Designing a minibinder against YobA

The target is protein YobA from Burkholderiaceae; the sequence used may be a single domain of it.

Target sequence: MLCAAALFVAQSAGAHVFPSQREPAAGSTVSAPAQVTITFDGPLEPAFSTLTVTDAAGKPVSAGNASIDAQQPDVISAPLRALAAGHYTVHWVAVASDGHRTHGDYSFDVK

Starting binder, 92 residues: LDALERALGSPEGVRRYLRALVLSLSRGPGRDDPERDRALVELIAFMRRVPRSKYAGAALEEFEELYREEPSPEFREKIRALYDRLAREAAQ

This is the structural model for those sequences.
């Protein structure tokens, strides 16, 4: 019932999009990944959607700009530098294809 | 929505509407709340209609003026890239 109510509110707010899958997963501990990937529950507008990763000191660790493959418009990824063991925060801004904006962050650890 | 339909009545209307949207999105701190978010929705609606219309040329002329005026080239590049992409998609 709560999920249905939340979905109803989101539906009435238009095409706002939220993460459906994260690699690495939120709160996970993983071997150093080469990239971060987020799959959303709808297509993204590449011009205004962003994805960045910072280390525990707040320093950026991305190796390049985030990108969205035109063949997979709901997937955004950002390449990473070689990561030391530690705690990392992913910061995302998603703009849906009709311009509605959402944002958030989550973290993962590297072992 | 009503504002976009009024703008699509003339080349001057299209240029004025585009300019207002770009300026709203480029304003500094303190204006990136609901007004900026709304301007983004309106800009996307504009970008879906205008490249397919007889006003595409007027929009491109206004981008050129905005490039000359706007001190933040990153923002101008982002908006122009969006327009060019949507124009290509509309042509397919």
């Amino acid at each position: 019932m709560l999920c249905a109510a939340a979905l109803f509110v989101a539906q009435s707010a238009g095409a706002h999009v939220f993460p459906s899958q994260r690699e690495p997963a939120a709160g996970s501990t993983v071997s150093a990944p080469a990239q971060v990937t987020i799959t959303f529950d709808g297509p993204l507008e590449p011009a205004f959607s962003t994805l960045t990763v910072t280390d525990a000191a707040g320093k950026p660790v991305s190796a390049g700009n985030a990108s969205i493959d035109a063949q997979q418009p709901d997937v955004i990824s950002a390449p990473l530098r070689a990561l030391a063991a530690g705690h990392y925060t992913v910061h995302w801004v998603a703009v849906a294809s009709d311009g509605h904006r959402t944002h958030g962050d989550y973290s993962f650890d590297v072992k | 929505l009503d504002a976009l339909e009024r703008a699509l009545g003339s080349p001057e209307g299209v240029r004025r509407y585009l300019r207002a949207l770009v300026l709203s999105l480029s304003r500094g701190p303190g204006r990136d709340d609901p007004e900026r978010d709304r301007a983004l929705v309106e800009l996307i609606a504009f970008m879906r209609r205008v490249p397919r219309s007889k006003y595409a040329g007027a929009a491109l002329e206004e981008f050129e003026e905005l490039y000359r005026e706007e001190p933040s080239p990153e923002f101008r590049e982002k908006i122009r890239a969006l327009y060019d992409r949507l124009a290509r998609e509309a042509a397919q």

The target site comprises strand residues Thr50, Val95, Gly99, His100, Arg101 and His103, and loop residues Glu45, Pro46, Ala47, Phe48, Ser97 and Asp98. All structures and mutation effects here are computed predictions, with nothing measured. Mutations are always in the binder, and each variant is compared with the best design so far, called the parent sequence.

1. Problem: Binder Arg48, in helix 3, hydrogen-bonds to the backbone of target Ser97. What does R48Y do? Solution: Predicted affinity decreases sharply, and no reliable complex emerges. A rigid ring probably cannot place a hydrogen-bond donor where the flexible arginine does.

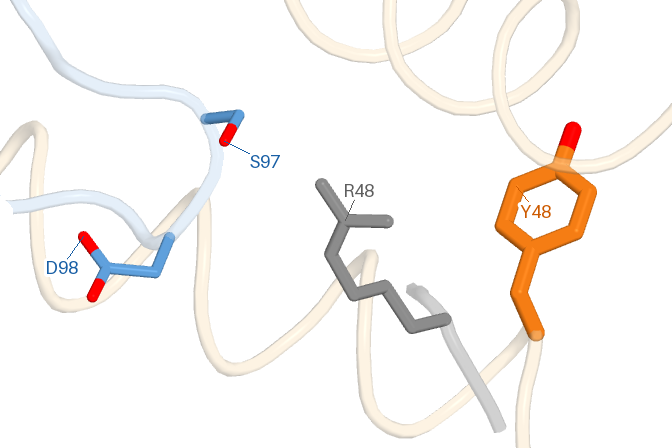
R48Y overlaid on the parent pose near Ser97 and Asp98, with the old side chain gray, the new one orange and target residues blue. Here and below, any dashes link polar atoms that lie close in one sampled model; the text counts only contacts that most of the models share.

2. Problem: Lys78, in helix 5, rests against target Ala47 and Phe48. How does K78F fare? Solution: There is a large decrease in predicted affinity, and the binder's placement becomes uncertain. Phenylalanine may be too broad and stiff for this space.

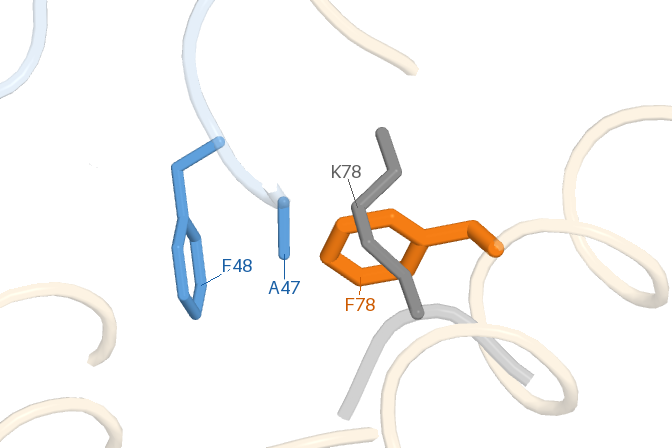
K78F beside target Ala47 and Phe48.

3. Problem: Leu40, in helix 3, contacts target Phe48, Val95 and Gly99. What follows from L40Y? Solution: Predicted affinity decreases. The model finds no dependable pose, perhaps because tyrosine brings bulk and a polar hydroxyl into a nonpolar patch.

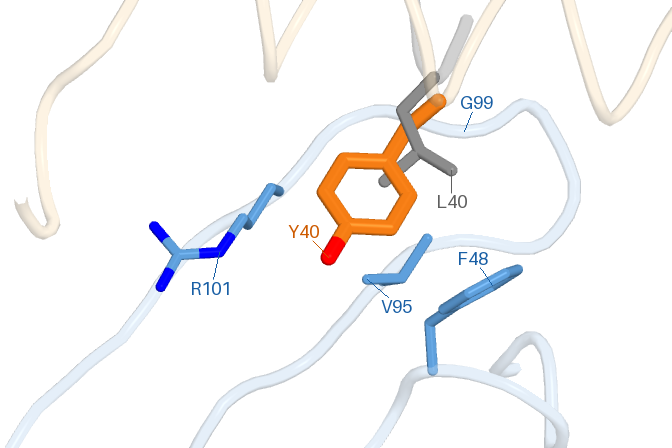
L40Y with target Phe48, Val95, Gly99 and Arg101.

4. Problem: R48A shortens the side chain that bonds to target Ser97. What is the effect? Solution: Modelled affinity decreases steeply, leaving the pose undefined. Alanine has no side-chain donor, which suggests that the hydrogen bond matters.

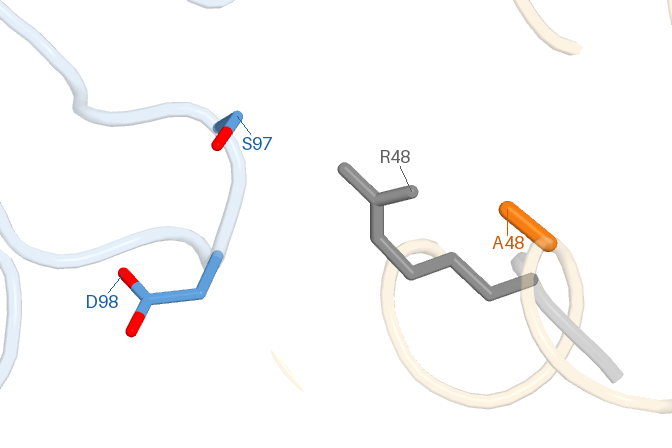
R48A overlaid on the parent pose, near target Ser97 and Asp98.

5. Problem: Arg36, in helix 3, has no steady target contact, while Arg48 bonds to target Ser97. What does R36Y+R48K do? Solution: Predicted affinity increases greatly, and this variant becomes the parent sequence. Lys48 keeps the hydrogen bond, and Tyr36 lies against target Arg101. In a binder loop, Pro29 also meets Arg101, while the backbones of Gly30 and Arg31 bond to target Arg101 and His103, respectively. Aromatic rings pair well with arginine, and the wider interface plausibly helps, but neither mutation is tested alone.

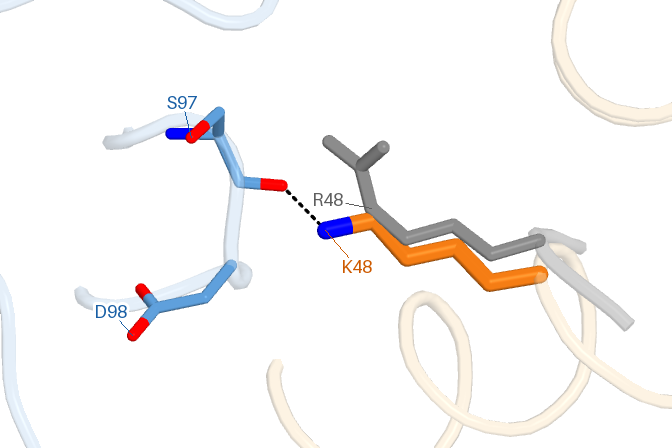
R48K beside target Ser97 and Asp98.

6. Problem: Leu40 touches target Phe48, Val95 and Gly99, and its neighbor Val41 touches target Gly99 and His100. How does L40W+V41H compare? Solution: A large decrease in expected affinity comes with an unreliable pose. Either ring could crowd the place where helix 3 meets the target strand.

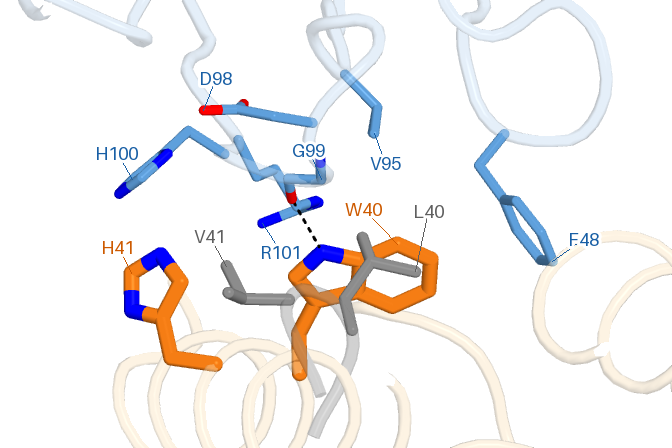
L40W+V41H among target Phe48, Val95, Asp98, Gly99, His100 and Arg101.

7. Problem: Lys78 contacts target Ala47 and Phe48, and Arg85, also in helix 5, forms a salt bridge with target Glu45. What comes of K78L+R85K? Solution: Predicted affinity is essentially unchanged, so the parent sequence stays. Leu78 retains contact with Phe48, which binder Leu25 and Leu43 now also reach, but Lys85 only grazes Glu45. Added packing may offset the lost salt bridge, or both may matter little.

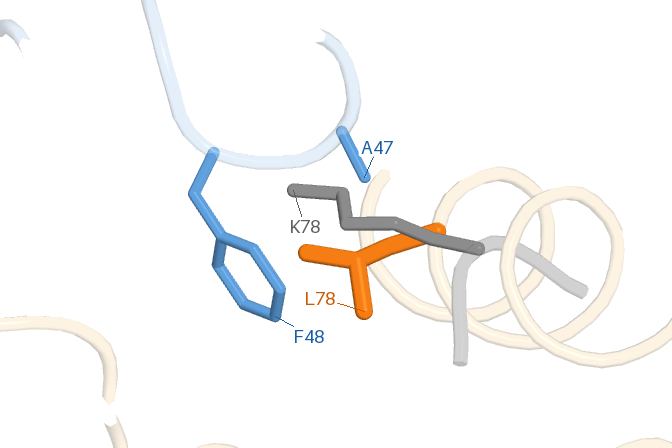
K78L beside target Ala47 and Phe48.

8. Problem: Leu40 sits on target Phe48, Val95 and Gly99; Leu43, a helical turn away, just brushes Phe48. What does L40Y+L43G do? Solution: Computed affinity decreases markedly, with no trustworthy placement. Tyrosine is already unfavorable alone, and glycine may add to the damage by destabilizing helix 3.

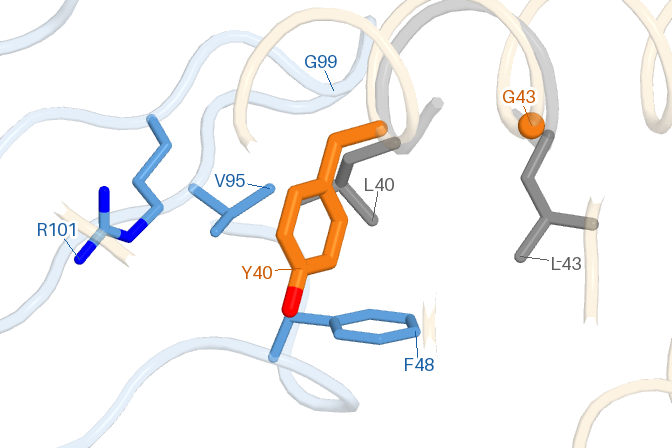
L40Y+L43G overlaid on the parent pose, with target Phe48, Val95, Gly99 and Arg101.

9. Problem: L40W alone replaces the leucine facing target Phe48, Val95 and Gly99. What happens? Solution: Predicted affinity decreases sharply, and the binder finds no settled position. Tryptophan is therefore enough to cause a loss like that of variant 6. Together with L40Y, this suggests too little room for a large ring.

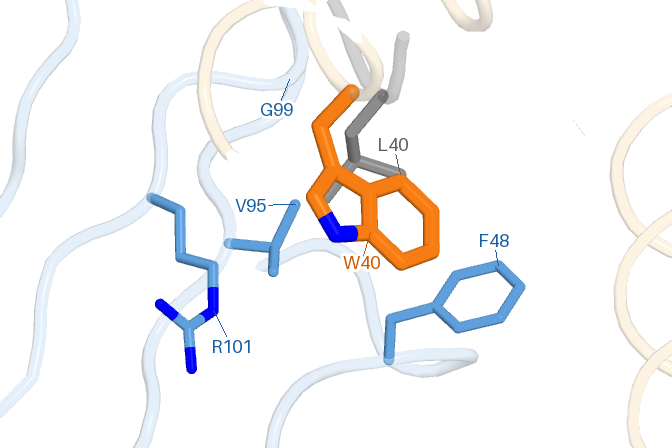
L40W with target Phe48, Val95, Gly99 and Arg101.

10. Problem: Ile79, in helix 5, packs against target Phe48. What is the effect of I79E? Solution: The model predicts a large decrease in affinity. The binder shifts, and Glu79 makes no lasting target contact. Binder Lys78 and Leu82 leave Phe48, and Leu40 leaves target Gly99. A charge probably disrupts the hydrophobic cluster around the target's ring.

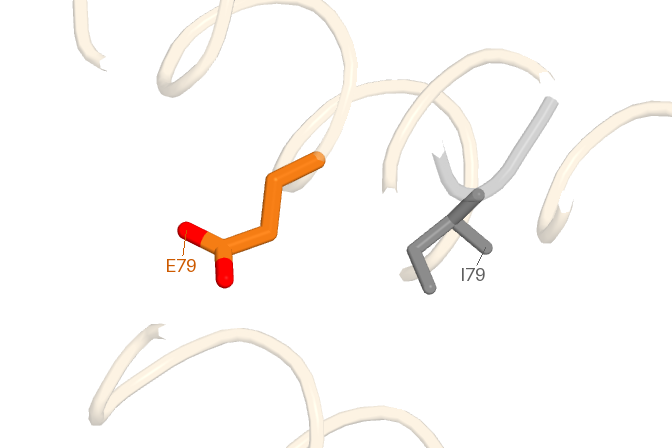
I79E with the old binder overlaid on the new pose, and no target residue near enough to draw.

11. Problem: Tyr36 lies on target Arg101, and Lys48 bonds to the target's Ser97 backbone. How does Y36L+K48E fare? Solution: Expected affinity decreases greatly, and no clear binding mode remains. Leucine lacks the aromatic face, while glutamate cannot donate the hydrogen bond and may be repelled by target Asp98. Their shares of the loss cannot be separated.

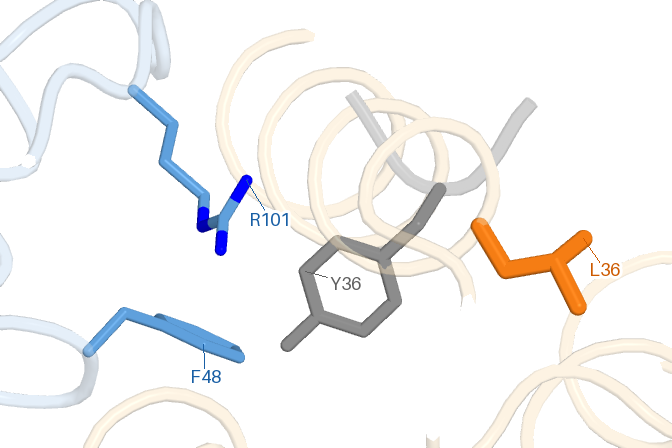
Y36L overlaid on the parent pose, with target Phe48 and Arg101.

12. Problem: Val41 contacts target Gly99 and His100. What does V41I do? Solution: Predicted affinity holds about level, and the mutation is not kept. Ile41 touches the same residues, while binder Leu43 gains contact with target Phe48 and Leu82 loses it. The extra carbon seems to fit without adding much.

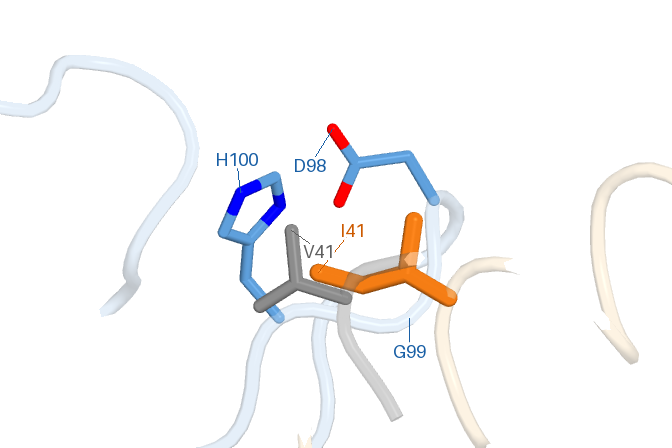
V41I beside target Asp98, Gly99 and His100.

13. Problem: In helix 3, Asp37 packs against target Arg101 and forms a salt bridge with it, while Ile44 covers target Asp98 and Gly99. What follows from D37I+I44T? Solution: Modelled affinity decreases steeply, and the pose is in doubt. One mutation removes a charge partner and the other reduces nonpolar surface, so either could be responsible.

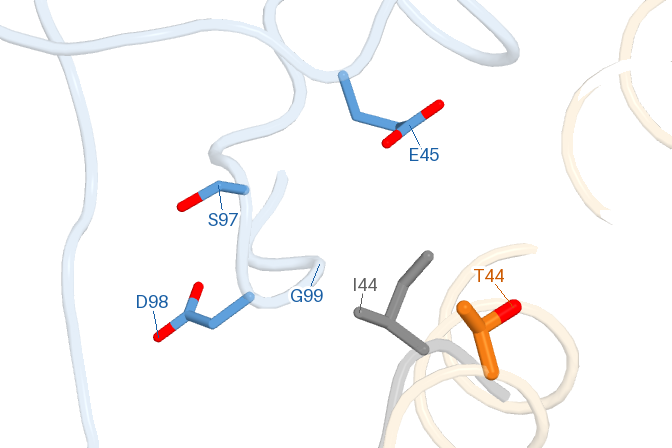
I44T overlaid on the parent pose, with target Glu45, Ser97, Asp98 and Gly99.

14. Problem: Lys48 donates a hydrogen bond to target Ser97. How does K48M compare? Solution: A large decrease in affinity is predicted, without a credible complex. Methionine has similar length and flexibility but lacks the charged amino group. Given that only arginine and lysine have held this position, a positively charged donor appears necessary.

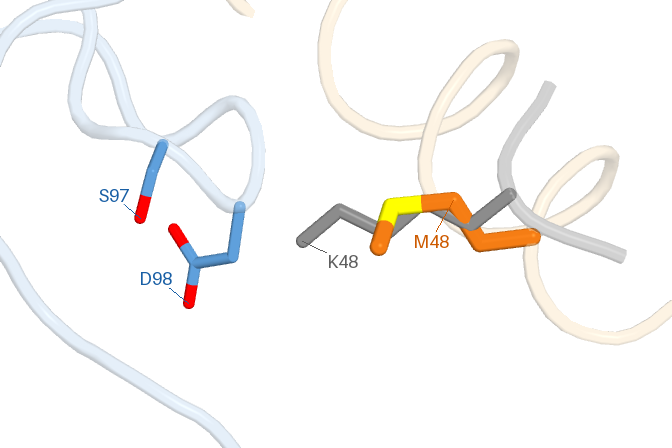
K48M overlaid on the parent pose, near target Ser97 and Asp98.

15. Problem: Phe75, in helix 5, makes no consistent target contact. What does F75V do? Solution: Predicted affinity hardly moves, and the parent sequence stands. Val75 makes no steady contact either, which may explain the tolerance. Elsewhere, binder Leu25 and Leu43 reach target Phe48 as Lys78 leaves it, and Leu40 trades target Gly99 for Arg101.

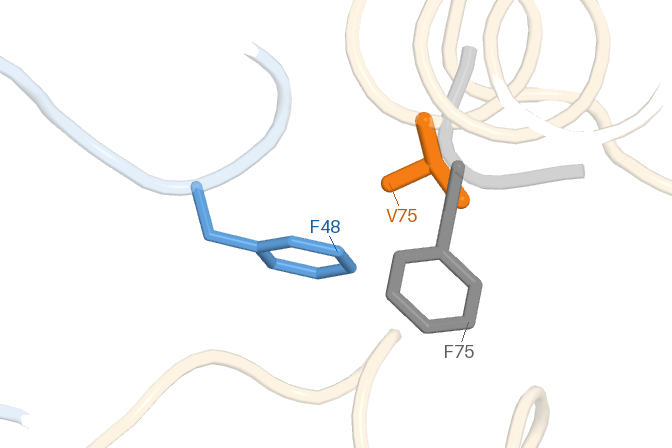
F75V shown with target Phe48.

16. Problem: Ala81, in helix 5, has no regular contact with the target. What is the effect of A81M? Solution: Predicted affinity increases, and Met81 joins the parent sequence. It packs against target Pro46 and Ala47, probably covering nonpolar loop surface beyond alanine's reach. Binder Leu25 and Leu43 also meet target Phe48, and Leu40 moves from target Gly99 to Arg101, though these same shifts bring no gain in variant 15.

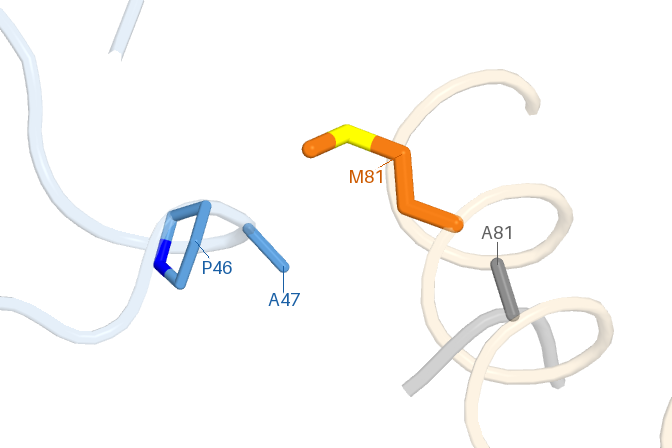
A81M beside target Pro46 and Ala47.

17. Problem: Asp37 rests on target Arg101 and pairs with its charge. What happens with D37A? Solution: Computed affinity decreases sharply. Ala37 has no steady target contact, pointing to the salt bridge as an important anchor. Losing it may also account for variant 13, leaving the effect of I44T unknown.

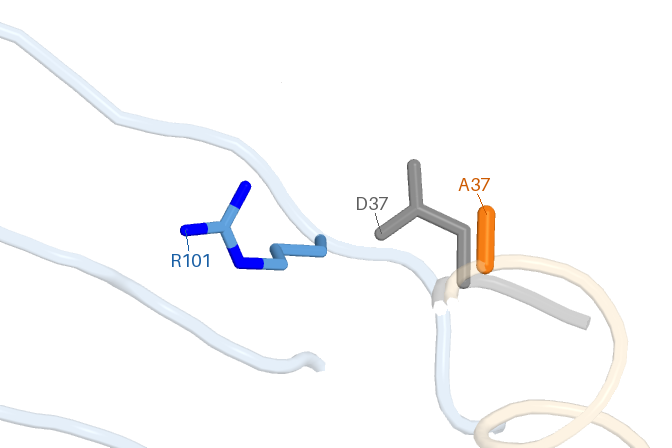
D37A shown with target Arg101.

18. Problem: Leu40 now touches target Phe48, Val95 and Arg101, while Lys78 contacts Phe48 and hydrogen-bonds to the target's Ala47 backbone. How does L40M+K78R fare? Solution: Predicted affinity increases, and both mutations are kept. Met40 packs on Phe48, Val95 and Gly99. Arg78 keeps its predecessor's contacts and adds packing against Ala47. Flexible side chains may adapt where rigid rings do not, although neither mutation can be credited alone.

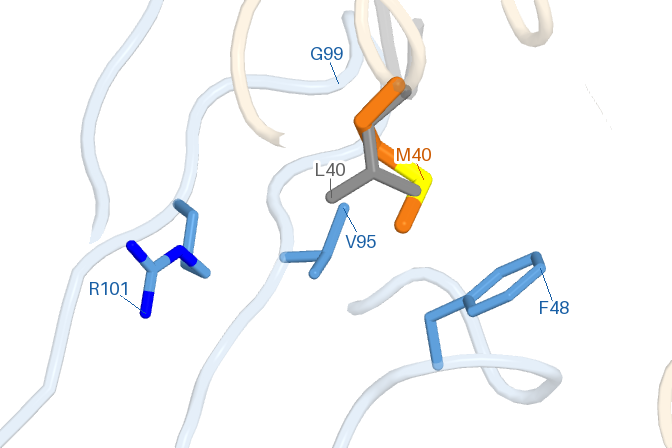
L40M with target Phe48, Val95, Gly99 and Arg101.

The best design overall is variant 18, carrying R36Y+L40M+R48K+K78R+A81M. Its interface is confidently modelled, and its predicted affinity is far above that of the starting binder.

Final sequence: LDALERALGSPEGVRRYLRALVLSLSRGPGRDDPEYDRAMVELIAFMKRVPRSKYAGAALEEFEELYREEPSPEFRERIRMLYDRLAREAAQ

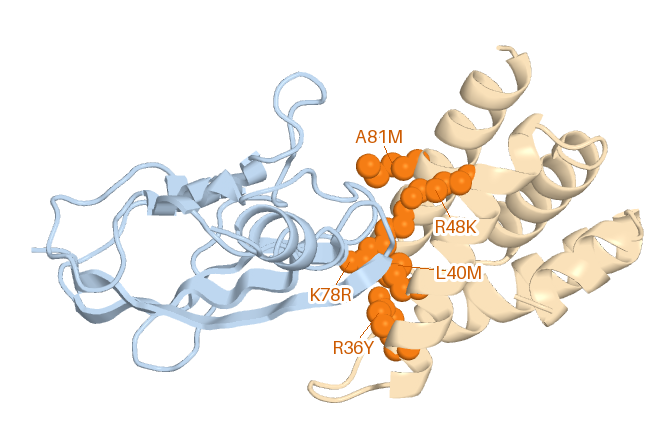
The final complex, with the target pale blue, the binder pale orange and side chains that differ from the start as orange spheres.

The predictions favor a binder with a hydrophobic cluster around target Phe48 and polar anchors nearby. At binder position 40, they favor leucine or methionine against target Phe48 and Val95. Position 79 is best left nonpolar, and methionine at 81 covers target Pro46 and Ala47. Valine or isoleucine suits position 41, over target Gly99 and His100. Position 78 accepts lysine, arginine or, in the pairing tested, leucine.

The favored anchors are lysine or arginine at 48, for the target's Ser97 backbone, and aspartate at 37, for target Arg101. Tyr36 and the binder loop at 29 to 31 extend the interface over target Arg101 and His103, though their separate contributions are untested. Binder Arg85 pairs with target Glu45 but seems less critical. The predictions disfavor large rings at 40, phenylalanine at 78, glutamate at 79, and removing the charge at 37 or 48.